# A helical minibinder against a bacterial hemin receptor

The target is a bacterial protein annotated as a hemin receptor, and the sequence used may represent just one of its domains.

Target sequence: MTLSTHQIDLIQSSFTSAIVASDEVAATFYARLFELDPSLRHLFKGDMYAQGIKLMQLLGVLVAGLYELESHLVPAIEGLGQRHVHYGVKPEDYGTVGQALLWALDETLGSEFTPEVRDAWTEVYGIVVQVITERVYGAQKPI

The site is largely helical. One stretch of the target presents Q12, T16, I19, V20 and S22, and another presents Q57, G60, V61 and A64. The starting binder has 67 residues and meets this surface with two helices joined by a loop.

Starting design: SREAELRARIAELEAERAKISRAWPRAMRELARRGEATPETIDELKKKYGPELAAIQKKIRELERQL

All structures and outcomes here are computed, with no binding measurements behind them. Each candidate is made from the best design so far and compared with it. Substitutions always refer to the binder.

## The centre of the interface and its flanks

The first candidate is P25L+A37M. Binder P25, in helix 1, rests against target Q12 and T16, while A37, in the loop, only grazes target V61 and A64. Predicted binding is reduced, and no reliable pose emerges. Either larger side chain could be responsible.

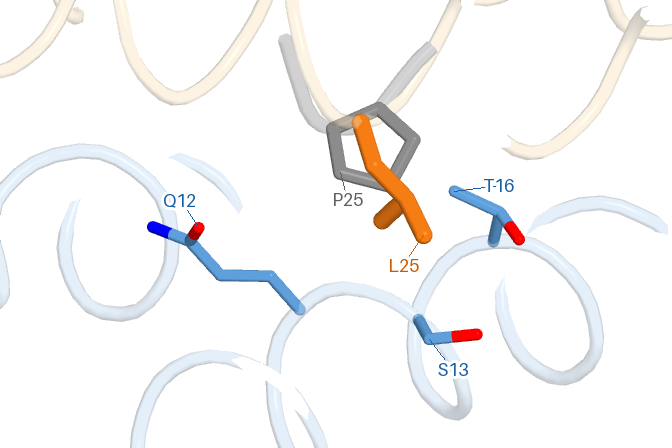
P25L overlaid on the earlier pose near target Q12, S13 and T16, with the old side chain gray, the new one orange and target residues blue. In every panel, a dashed line is a polar contact in that particular model; only those that persist from model to model count as bonds in the text.

P25I alone replaces the same proline beside target Q12 and T16. It scores far above the starting design and is kept. I25 packs against target Q12 and S13, and binder S21 gains a hydrogen bond to target T16. Removing proline may regularize the helix, but leucine would do that too, so the previous result probably reflects either leucine's different shape or A37M.

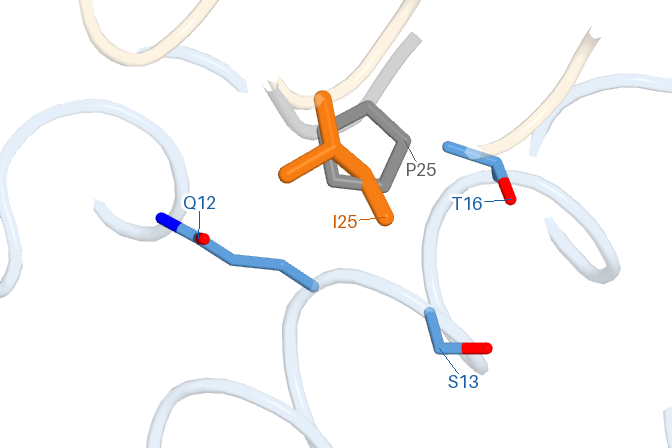
P25I with target Q12, S13 and T16.

In A32V+P39L, the binder's alanine in helix 1 lies against target A64, and its proline in helix 2 against target Q57 and V61. Predicted binding is greatly reduced, with no dependable pose. Both substitutions add bulk where the proteins already meet, which may prevent a close fit.

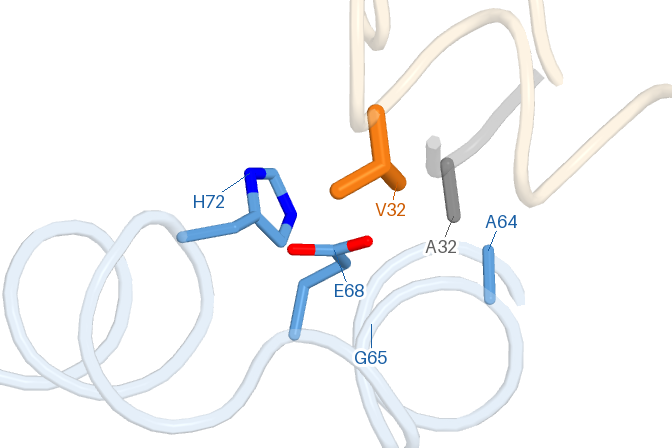
A32V with target A64, G65, E68 and H72.

R17K+D43M alters two peripheral residues: R17 in helix 1 has no lasting target contact, and D43 in helix 2 just brushes target Q57. The candidate scores above the best design so far, and both substitutions are carried forward. K17 forms a salt bridge with target E112, M43 packs on target Q57, and binder M28 gains contact with target Q12. The added charge pair and the added packing could each contribute.

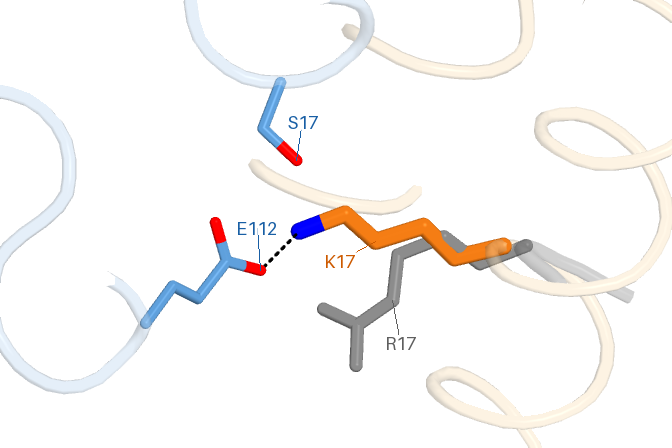
R17K with target S17 and E112.

## Polar contacts and the turn between the helices

Binder R29, in helix 1, forms a salt bridge with target D9, hydrogen-bonds to Q12, and packs on Q12 and Y67. R29Q+P39A replaces it together with the proline lying on target Q57 and V61. Predicted binding is reduced. Q29 keeps the Q12 hydrogen bond and Y67 contact but loses the salt bridge, A39 reaches only target Q57, and binder M28 leaves target V63. The cost may be spread across these losses.

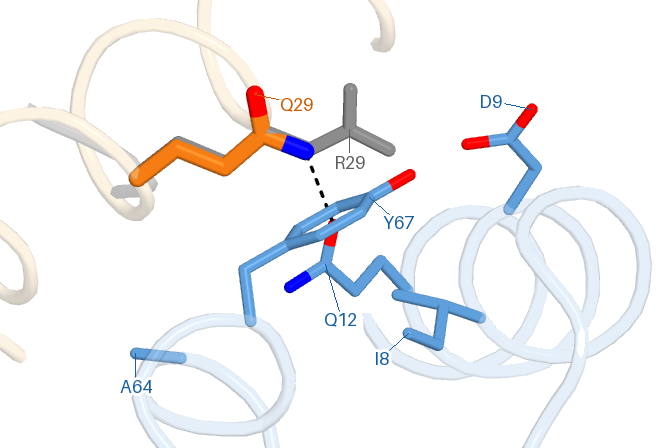
R29Q with target I8, D9, Q12, A64 and Y67.

S21D replaces the helix 1 serine that hydrogen-bonds to target T16. Predicted binding is essentially unchanged, and serine stays. D21 bonds to both target S13 and T16 and packs on S13, but the extra contacts may only offset the cost of stripping water from a carboxylate.

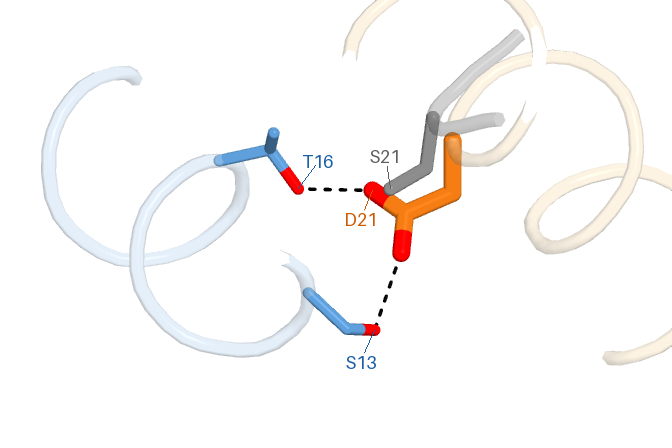
S21D with target S13 and T16.

R29L+P39A again replaces the arginine engaging target D9, Q12 and Y67 and the proline on target Q57 and V61. This candidate scores far below the best design so far and has no convincing pose. It differs from R29Q+P39A only at position 29, so leucine is less well tolerated there than glutamine, perhaps because it cannot hydrogen-bond to target Q12.

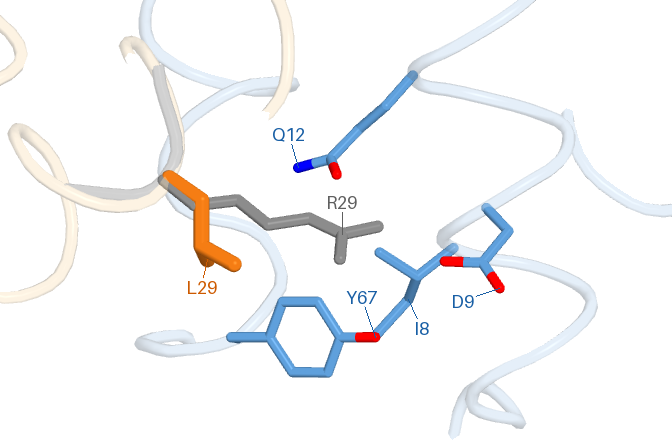
R29L overlaid on the earlier pose, with target I8, D9, Q12 and Y67.

A37R+K46Q changes the loop alanine near target V61 and A64, along with a helix 2 lysine that packs on target I19 and hydrogen-bonds to its backbone and to S22. Predicted binding falls steeply, and the binder cannot be placed with confidence. Glutamine lacks lysine's reach and charge, and arginine may crowd the loop, but the two effects cannot be separated.

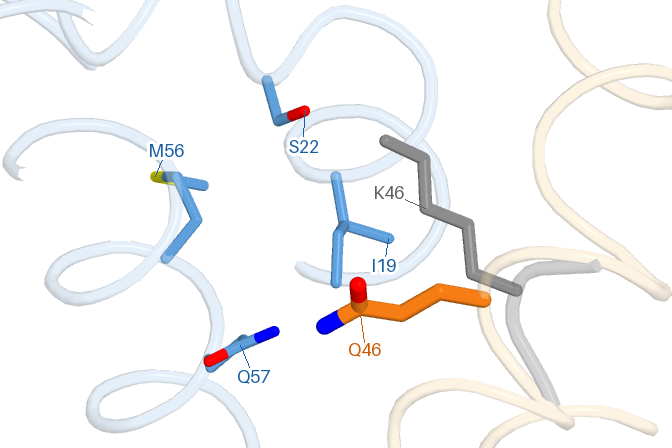
K46Q overlaid on the earlier pose, with target I19, S22, M56 and Q57.

Next, R29M+G35H replaces the arginine bridging to target D9 and a loop glycine that skims target H72. It scores far below the best design so far, without a reliable pose. Methionine cannot reproduce arginine's polar bonds, and histidine may disfavor a turn that glycine adopts easily.

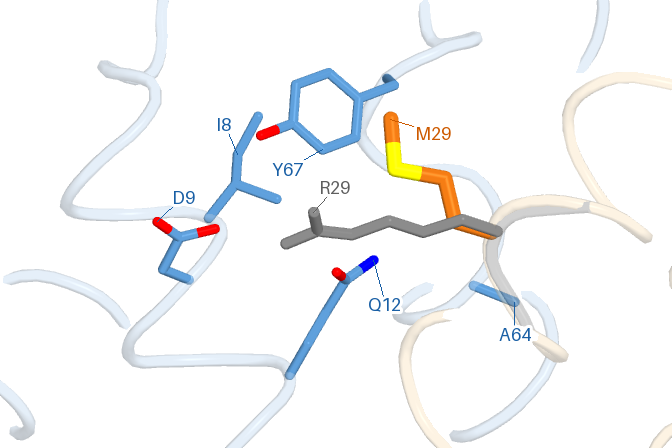
R29M overlaid on the earlier pose, with target I8, D9, Q12, A64 and Y67.

A32S+I42R concerns the alanine on target A64 and the helix 2 isoleucine on target G60 and V61. Predicted binding is greatly reduced, and the pose is again uncertain. Both substitutions bring polar groups to a nonpolar patch, where burying a charge would probably be costly.

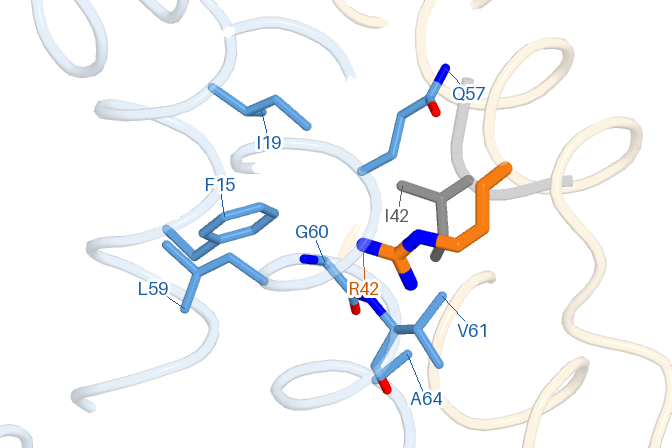
I42R overlaid on the earlier pose, with nearby target residues including I19, G60, V61 and A64.

## The edges near target E68 and S17

In R33H+Q57L, binder R33, late in helix 1, hardly reaches target E68, and binder Q57, in helix 2, has no stable partner. Predicted binding is improved, and the pair is retained. H33 hydrogen-bonds to target E68, L57 packs on target S17, and binder L53 gains contact with target T16. Two loosely engaged positions now take part in the interface, and either may account for the gain.

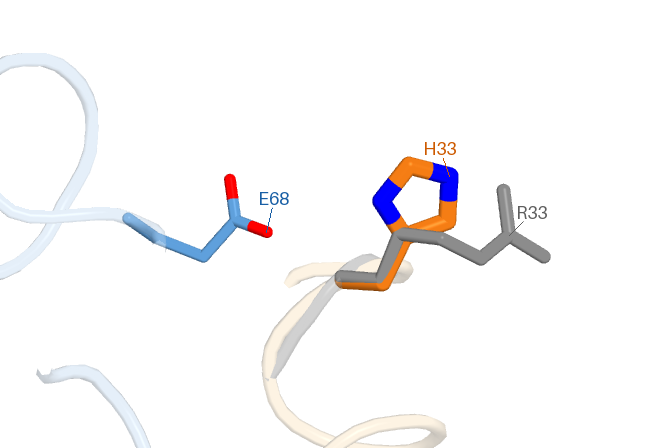
R33H with target E68.

R29W+L57H replaces the arginine contacting target D9, Q12 and Y67 and the leucine on target S17. The candidate scores far below the best design so far. The pose shifts, with W29 lying on target A64, G65 and H72 and H57 scarcely reaching target E112. Binder M28 trades target V63 and A64 for G60, and I25 trades target S13 for T16 and A64. The new packing apparently does not compensate for the contacts lost.

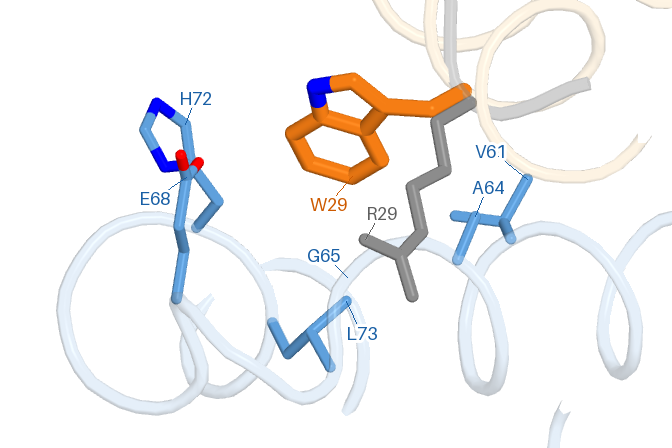
R29W with target residues including A64, G65 and H72, the earlier binder overlaid on the new pose.

S21M+R29K changes the serine bonded to target T16 and the arginine paired with target D9. Predicted binding drops sharply. M21 only packs on target S13, and K29 only on target Y67. Binder K17, W24 and I25 also lose their respective contacts with target E112, V20 and S13. Keeping the positive charge does not preserve arginine's bonds here, although losing the T16 hydrogen bond may matter too.

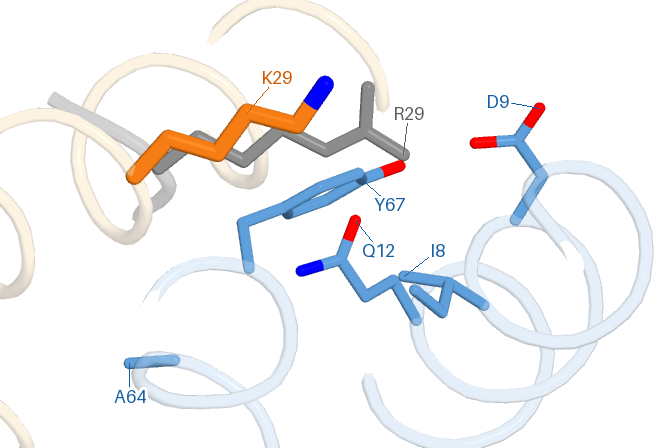
R29K with target I8, D9, Q12, A64 and Y67.

## The contacts around target T16 and G60

S21D+I42F replaces the serine bonded to target T16 and the isoleucine on target G60 and V61. It scores above the best design so far and takes its place. The binder shifts, with F42 packing on target M56 and Q57 and D21 bonding to and packing on target T16. Binder K17 exchanges its salt bridge for hydrogen bonds to target S13 and T16, while W24 leaves target V20 and I25 leaves target S13. Since S21D was neutral in an earlier design, the aromatic ring is the likelier cause, though the two may cooperate.

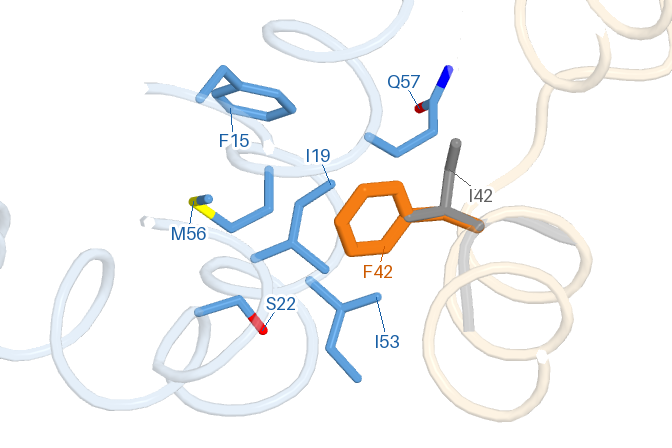
I42F with target residues including I19, M56 and Q57, the earlier binder overlaid on the new pose.

D21T+L57A changes the aspartate bonded to target T16 and the leucine that now covers target S17 and V20. Predicted binding is greatly reduced. T21 keeps the hydrogen bond and packs on target Q12 and T16, but A57 makes no lasting contact. Binder K17 gives up target S13 and T16 and returns to E112. Lost leucine packing and the rearranged polar network are both plausible causes.

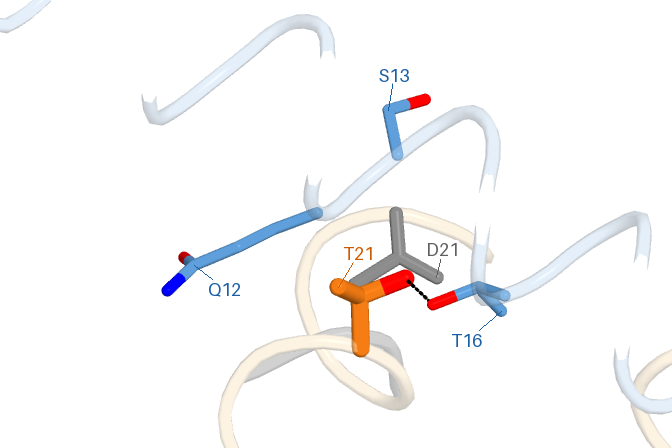
D21T with target Q12, S13 and T16.

H33K+F42I replaces the histidine that bonds to target E68 and packs on H72, and the phenylalanine on target M56 and Q57. The candidate scores below the best design so far. K33 makes only glancing contact with target E68, and I42 returns to target G60 and V61. The pose shifts, and binder K17, W24 and I25 resume their earlier contacts even with D21 present. This suggests that F42 sets the newer pose, although H33K may share the cost.

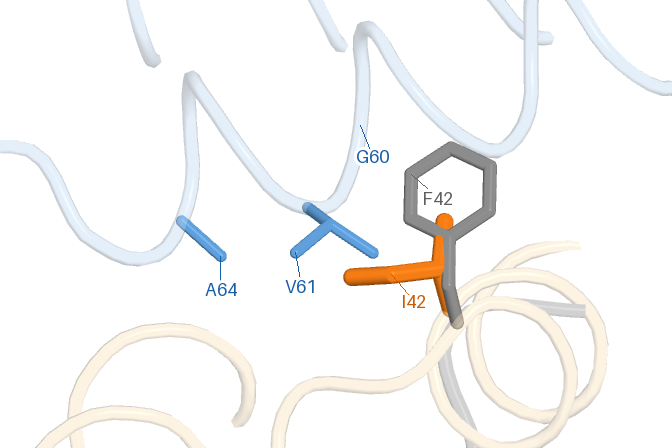
F42I with target G60, V61 and A64, the earlier binder overlaid on the new pose.

## What the target wants from a binder

The best design overall carries R17K+S21D+P25I+R33H+I42F+D43M+Q57L. Its predicted binding is greatly improved over the start, and its interface is modelled with confidence.

Final design: SREAELRARIAELEAEKAKIDRAWIRAMRELAHRGEATPETFMELKKKYGPELAAILKKIRELERQL

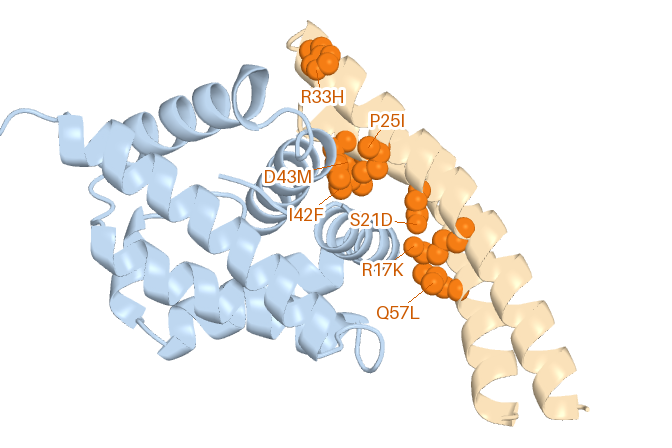
The whole final complex, with the target pale blue, the binder pale orange and side chains that differ from the start as orange spheres.

The predictions favor a hydrophobic centre. Binder W24 covers target F15, T16, I19 and G60, I25 meets Q12 and A64, and M28 lies across G60, V61 and A64. Isoleucine in place of proline at position 25 is the only gain isolated to one substitution. Along helix 2, the favored side chains are an aromatic F42 against target M56 and Q57, a flexible M43 against I53, and aliphatic L53 and L57 against T16, S17 and V20.

Around this centre, the predictions favor hydrogen-bonding groups: binder K17 and D21 near target S13 and T16, H33 at target E68, and K46 at target S22. Arginine remains the preferred residue at binder position 29, although in the final pose it packs on target E68 and no longer bridges to D9.

The changes to avoid are less certain, because they were tested in pairs. The predictions argue against replacing binder R29 or K46, putting a charge at position 42, removing the leucine at 57, or altering the compact A32, G35, A37 and P39 around the turn.